An arginine on a strand of the endoribonuclease VapD from Nostocales stood out at the site studied here, a long, charged side chain near a helix bearing valines and a leucine. The binder was a nanobody. All structures and effects below came from a predictive model, and real binding may differ.

Target sequence: MYAISFDMDIESLKQSYGDPYNNAYGEIKKVLSSHGFTRQQGSVYFGNESVNAVTCVLAVQDLSRRLPWFPVSVRDIRMLRIEENNDLLPAVQANLPNP

Starting nanobody: QVQLQESGGGLVQAGGSLRLSCAASGGTSGIIAMAWFRQAPGKAREFAAGIDFDYDSTDYEDSVKGRFTISRDNAKNTMYLQMNSLKPEDTAVYYCAALVSPRESSGVYRLLSIYWGKGTQVTVSS

Computed backbone of the complex, before any changes:
Amino acid sequence: MYAISFDMDIESLKQSYGDPYNNAYGEIKKVLSSHGFTRQQGSVYFGNESVNAVTCVLAVQDLSRRLPWFPVSVRDIRMLRIEENNDLLPAVQANLPNP
Amino acid sequence: QVQLQESGGGLVQAGGSLRLSCAASGGTSGIIAMAWFRQAPGKAREFAAGIDFDYDSTDYEDSVKGRFTISRDNAKNTMYLQMNSLKPEDTAVYYCAALVSPRESSGVYRLLSIYWGKGTQVTVSS
């Protein structure tokens, strides 16, 4: 499974996109969703079964093409290959003392 | 620079089979993934099948799962798409794509480029 993780430079985003700068994340979501990505937390997006390394790079290029403010405002963006995705919520609760 | 040449397209009856080939030449040592995309008339180009070279893992679009099989030879210069149980909905131009990561200097960011073939027509008649 592939994921995309990014980090925006807020000052650059305020200057290039404007205010409220939080609306920019909604536009990013729309573009990535059209490429088969679903937002997990913050700026982390998971690709569906049809996403691979080629489609990740194409999705990022489409962000740059559709959103002119994105290239100047993004500080870091990564493609991650995930072999296992494990839910750790049960582990958080497992250390709680029994009454 | 990587150059991609597709072959194996043609006309086939529904239920039939075709095998597409994509031959890569030029700086092929940097290829890390390859994929087949297809573009039906009046539609956007969409992913069909992909293969990751480092893990030999394969990915398929839902409508082709169980019917299409992507593979590559051991020399890693040719990718194949075996298409079985073809349907009229599979009619499209099929494009080969390669993701290339050229060799980087130590401590330098990785440069990723996508190369495309010219496409091969697949037509499935009912």
């Amino acid at each position: 499974m592939y994921a995309i993780s990014f980090d925006m430079d807020i000052e650059s985003l305020k200057q290039s996109y404007g205010d409220p700068y939080n609306n920019a994340y909604g536009e990013i979501k729309k573009v990535l969703s059209s490429h088969g990505f679903t937002r997990q937390q913050g700026s982390v997006y998971f690709g569906n079964e049809s996403v691979n390394a080629v489609t990740c790079v194409l999705a990022v290029q489409d962000l740059s093409r559709r959103l002119p403010w994105f290239p100047v405002s993004v500080r870091d963006i990564r493609m991650l290959r995930i072999e296992e995705n494990n839910d750790l919520l049960p582990a958080v609760q497992a250390n709680l003392p029994n009454p | 620079q990587v150059q991609l040449q597709e072959s194996g397209g043609g006309l086939v009856q529904a239920g039939g089979s075709l095998r597409l080939s994509c031959a890569a030449s030029g700086g092929t040592s940097g290829i890390i993934a390859m994929a087949w995309f297809r573009q039906a008339p009046g539609k956007a180009r969409e992913f069909a099948a992909g293969i990751d070279f480092d893990y030999d893992s394969t990915d398929y679009e839902d409508s082709v799962k169980g019917r299409f099989t992507i593979s590559r030879d051991n020399a890693k210069n040719t990718m194949y798409l075996q298409m079985n149980s073809l349907k009229p909905e599979d009619t499209a131009v099929y494009y080969c794509a390669a993701l290339v990561s050229p060799r980087e200097s130590s401590g330098v960011y990785r440069l990723l480029s996508i190369y495309w073939g010219k496409g091969t027509q697949v037509t499935v008649s009912s």

Numbering is sequential along each chain and follows no antibody scheme. At the start, the nanobody's CDR2 met that arginine, target R81, through D52, Y55 and S57. Binder A35, F37, L99, I114 and W116 covered the helix around target V54, V57 and L58. Each candidate was compared with the parent sequence, the best design at that point, and all substitutions were in the binder.

L99F, in CDR3, ranked worse. The leucine had rested against target A53, V54 and V57, whereas the phenylalanine candidate could not be placed reliably on the target. The larger, stiffer ring may have been hard to accommodate in this parent sequence.

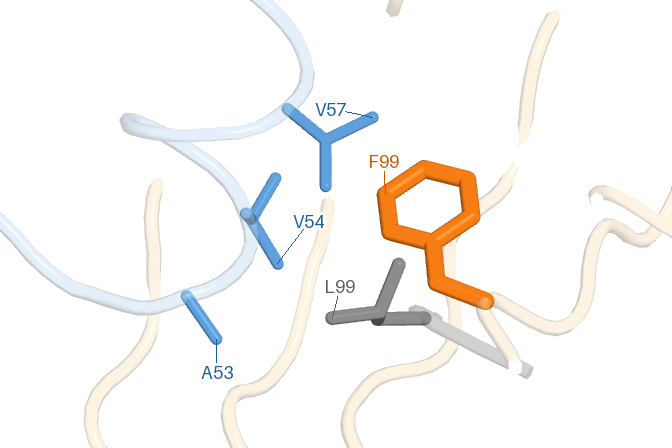
L99F beside target A53, V54 and V57, with the old side chain gray, the new one orange and target residues blue. The close-ups each come from a single predicted structure, whose polar contacts are dashed; the text goes by what most predictions agree on, which may be fewer bonds.

The CDR2 substitutions D52L, S57R and D59S left predicted binding about the same. Binder L52 traded a hydrogen bond to target Y2 and a salt bridge with target R81 for packing on that arginine, which binder Y55 no longer touched. Binder R57 paired with target E83 but brought a positive charge near target R81, while binder S59 met target S50 and hydrogen-bonded to target N52. Gains and losses plausibly cancelled.

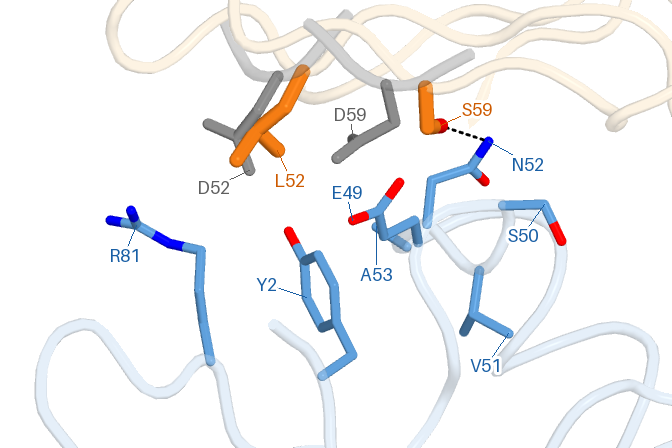
D59S and D52L with target Y2, S50, N52 and R81.

Together, D54Y, Y55D and V100A were predicted to boost binding. In CDR2, position 54 went from no stable contact to packing on target R81, and position 55 exchanged its packing for a salt bridge with the same residue. A ring and a carboxylate suit arginine's flat, positive end, which may explain the gain, although no substitution was tested alone. In CDR3, position 100 stayed out of contact and Y109 reached target R78, while framework Y60 lost a backbone hydrogen bond to target S50. This candidate became the parent sequence.

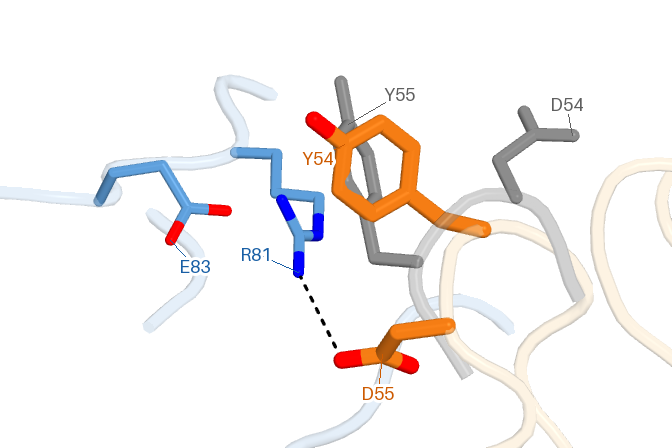
Y55D and D54Y with target R81 and E83.

Predicted binding was sharply reduced by L99R. The leucine had lain against target A53 and V57, and with arginine no dependable complex emerged. Burying a charge against that nonpolar surface was probably costly.

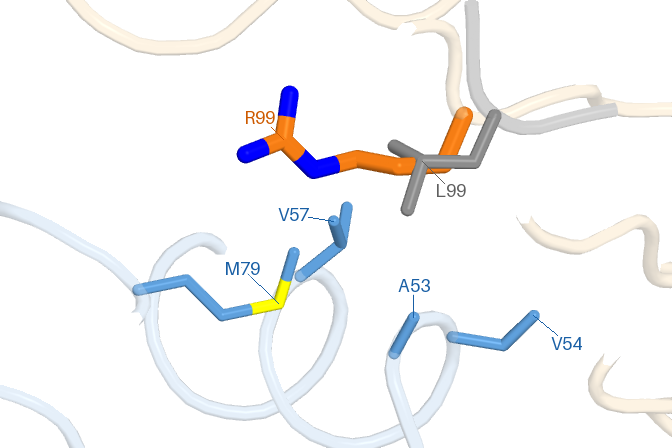
L99R with target A53, V54, V57 and M79.

Y54A was expected to reduce affinity. Alanine only grazed target R81, where the tyrosine had packed, suggesting that a methyl group was too short for the job. Binder I114 and W116 also lost their respective contacts with target V57 and L58.

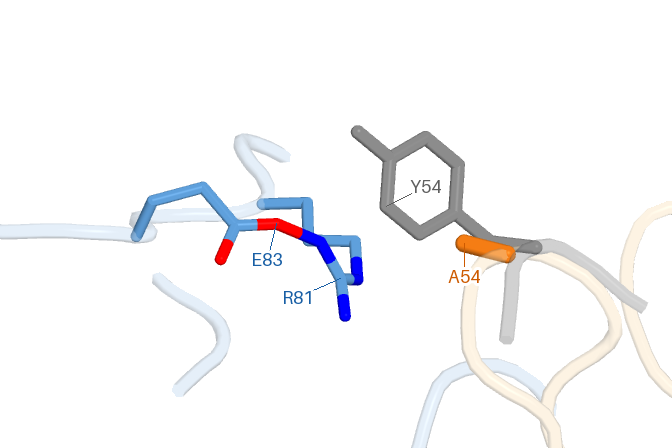
Y54A with target R81 and E83.

A candidate combining A35F, Y54R and I114Y ranked level with the parent sequence. In CDR1, F35 kept target V54 and added V57; in CDR3, Y114 kept target V57 and exchanged target L58 for a hydrogen bond to Q61. Binder R54 still packed on target R81 despite their like charges. The nanobody shifted, with framework F47 replacing F37 on target V54 and L58, so the contacts were rearranged without a net benefit.

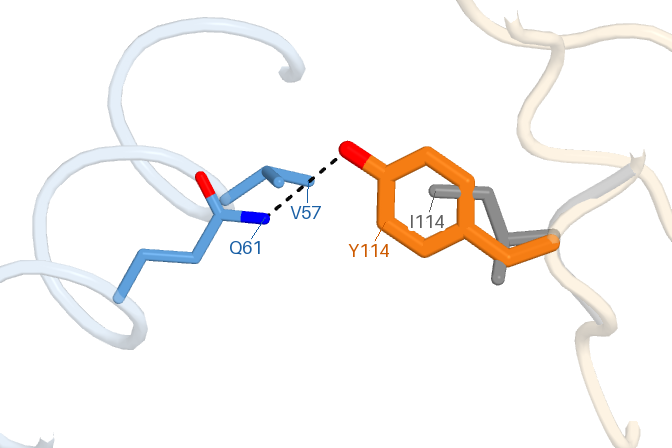
I114Y with target V57 and Q61, the old binder superimposed on the new pose.

D55I was predicted to diminish binding. The aspartate's salt bridge with target R81 disappeared, and isoleucine hardly reached that residue. This single substitution pointed to the value of a negative charge at this spot in CDR2.

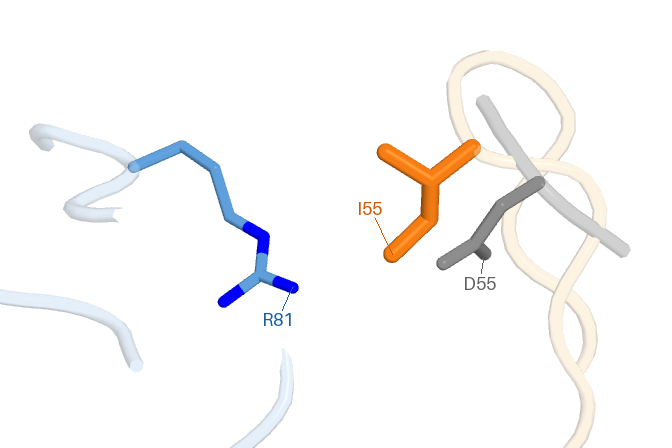
D55I with target R81.

With Y54D, S101L and R103K, the design ranked far worse. No trustworthy placement was found. Binder Y54 had packed on target R81, while neither CDR3 residue had held a stable contact. Losing the ring and putting another acid beside binder D55 was a plausible cause, though an effect on CDR3 shape could not be excluded.

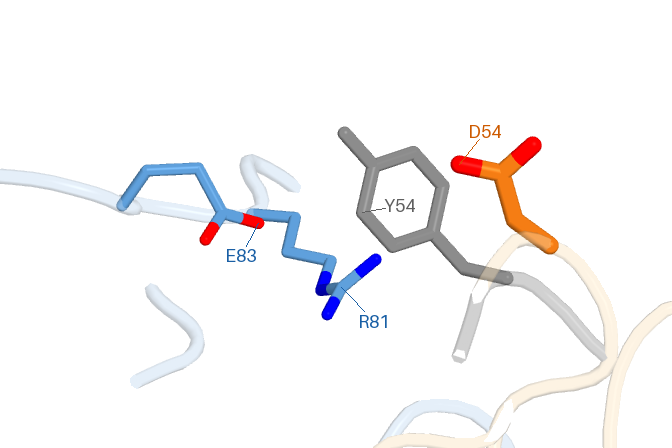
Y54D with target R81 and E83.

Predicted binding was reduced by D52Q. Glutamine preserved the hydrogen bond to target Y2 and even added packing against it, so the contacts did not explain the loss. The shorter, charged aspartate may simply have fitted this part of CDR2 better.

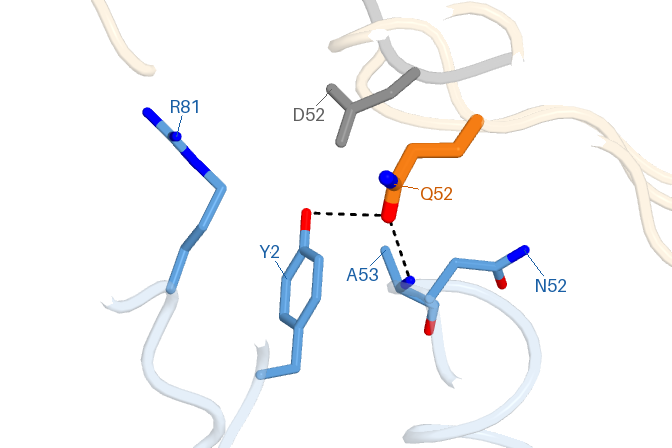
D52Q with target Y2, N52, A53 and R81.

The set D52S, Y54L and I114V was expected to reduce affinity. Binder S52 lost the hydrogen bond to target Y2, and binder L54 lost the packing on target R81. Binder V114 kept target V57 and L58 and added V54, but this extra grip on the helix apparently could not offset the CDR2 losses.

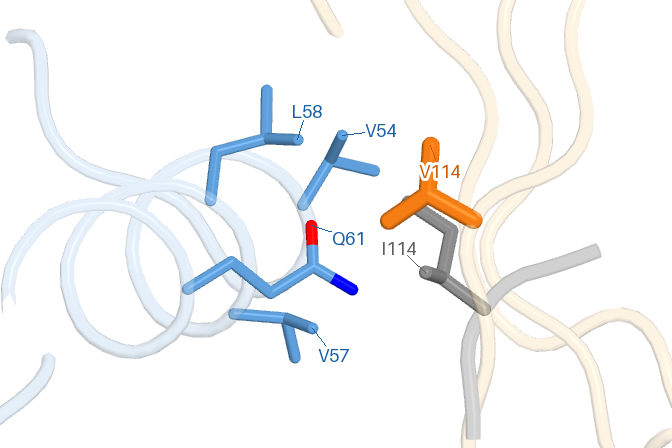
I114V with target V54, V57, L58 and Q61.

A33F, D55Q and I114Q were predicted to diminish binding greatly, and the binding orientation became uncertain. In CDR1, A33 had only brushed target A53 and V54, where a ring might have lacked room. The glutamines removed the charge that had paired with target R81 and put a polar group where isoleucine had covered target V57 and L58. Any of these could have contributed.

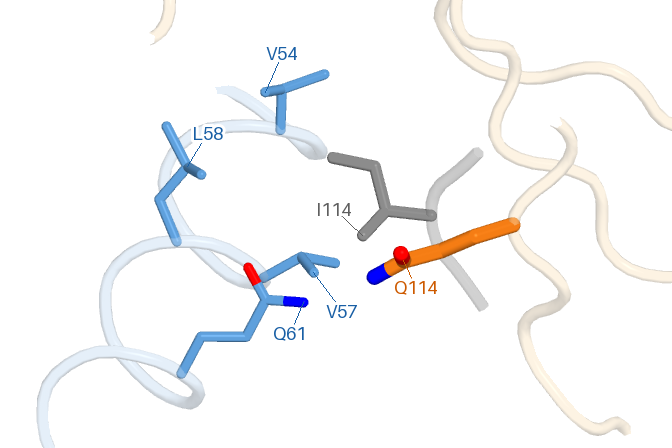
I114Q with target V54, V57, L58 and Q61.

L99F, now made in the parent sequence carrying D54Y, Y55D and V100A, ranked better and was kept. Leucine had touched target A53 and V57; phenylalanine settled on V57 as the nanobody shifted. Binder F47 moved from target T55 onto V54 and L58, binder D52 gained packing on target N52, and binder A35 and F37 left target V54. The same substitution had ranked worse in the starting design, so its effect depended on the surrounding sequence. Perhaps the revised CDR2 held the nanobody in place while it adjusted to the ring.

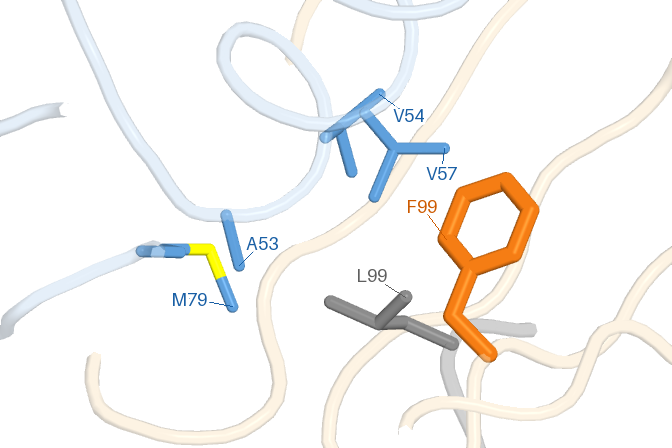
L99F with target A53, V54, V57 and M79.

The CDR3 substitutions S101L, P102G and S113F were expected to enhance affinity and were carried forward. None of these positions held a stable target contact before or after. Instead, binder L112 gained packing on target V57, and binder D52 on target A53. The effect was presumably indirect, through loop shape, and could not be assigned to any one substitution.

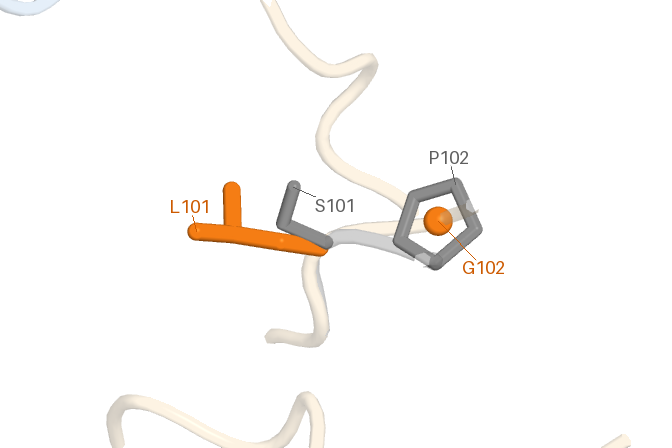
S101L and P102G, with no target residue near enough to draw.

Predicted binding was essentially unchanged by G102T, Y109R and F113H. Binder Y109 had packed on target R78; arginine formed a salt bridge with target D76 but sat near the positive charge of R78, so attraction and repulsion may have balanced. Binder positions 102 and 113 remained out of contact. Elsewhere, binder I114 gained target V57 and binder D59 lost target V54.

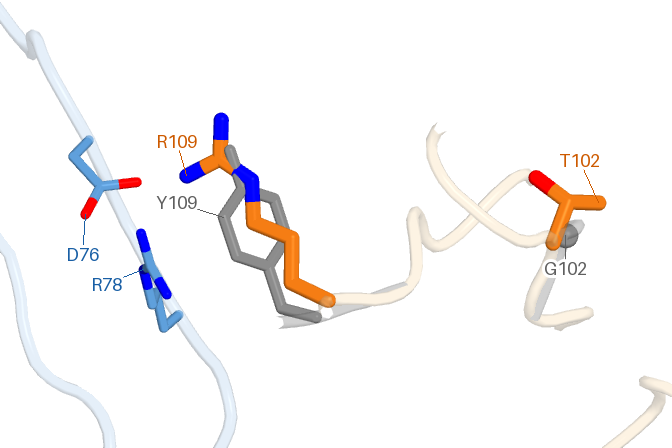
Y109R and G102T with target D76 and R78.

The candidate with I32L, D59N and F99Y ranked about the same as the parent sequence. Binder position 32 stayed at the fringe, near target M79. Binder N59 retained the aspartate's contacts with target N52 and V54 and added a hydrogen bond to target T55, suggesting that the charge was dispensable. Binder Y99 covered target V54 and V57 as phenylalanine did in this parent sequence.

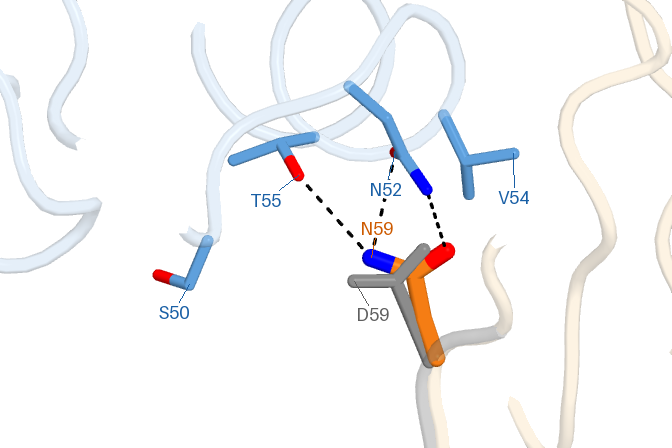
D59N with target S50, N52, V54 and T55.

F99H ranked worse. Histidine stayed on target V57 but lost target V54, and its smaller, more polar ring was probably a poorer match for the valines.

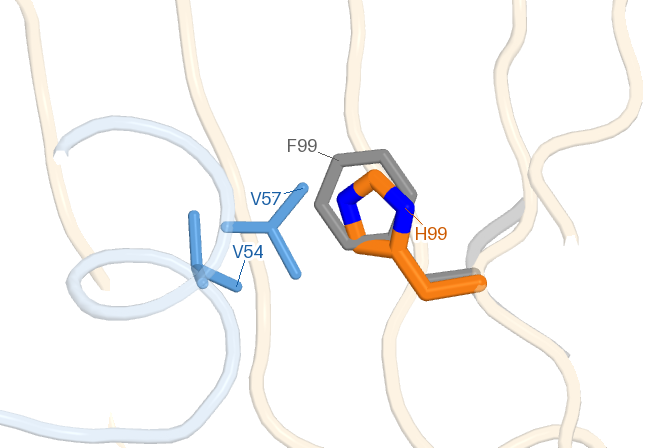
F99H with target V54 and V57.

I32Y, D52Y and F99L were expected to reduce affinity substantially. Binder Y32, formerly a marginal isoleucine, took over the hydrogen bond to target Y2. Binder Y52 kept its contacts with target A53 but lost target Y2 and N52, and binder L99 held target V57 without V54. The nanobody shifted, separating binder F47 from target L58 and breaking the hydrogen bonds from binder Y54 to target E83 and binder S57 to target N52. Crowding by the new tyrosines and weaker cover of the helix were both possible causes.

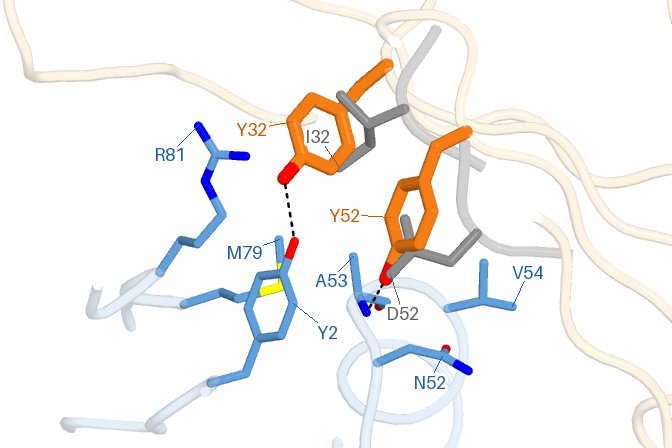
D52Y and I32Y with target Y2, N52, A53 and M79.

The best design overall carried D54Y, Y55D, L99F, V100A, S101L, P102G and S113F. It ranked far better than the start, and its interface was predicted with confidence.

Final nanobody: QVQLQESGGGLVQAGGSLRLSCAASGGTSGIIAMAWFRQAPGKAREFAAGIDFYDDSTDYEDSVKGRFTISRDNAKNTMYLQMNSLKPEDTAVYYCAAFALGRESSGVYRLLFIYWGKGTQVTVSS

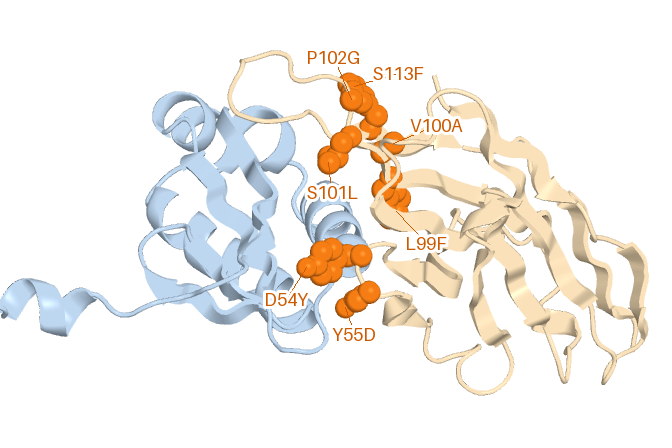
The final complex, with the target pale blue, the binder pale orange and side chains that differ from the start as orange spheres.

The predictions favored a binder that held both the target's arginine and its nonpolar helix. In CDR2, that meant tyrosine at 54 to pack on target R81 and hydrogen-bond to it and target E83, aspartate at 52 to engage target Y2, N52 and A53, and small polar residues at 57 and 59 to hydrogen-bond to target N52. Aspartate was also preferred at binder 55, although its salt bridge was not among the final contacts. Against target V54, V57 and L58, the favored surface combined phenylalanine or tyrosine at binder 99, once the substitutions at 54, 55 and 100 were present, with framework F37 and F47 and CDR3 L112, while binder Y109 rested on target R78. The predictions disfavored arginine or histidine at binder 99, alanine at 54, isoleucine at 55 and glutamine at 52, as well as combinations that gave up the packing on target R81.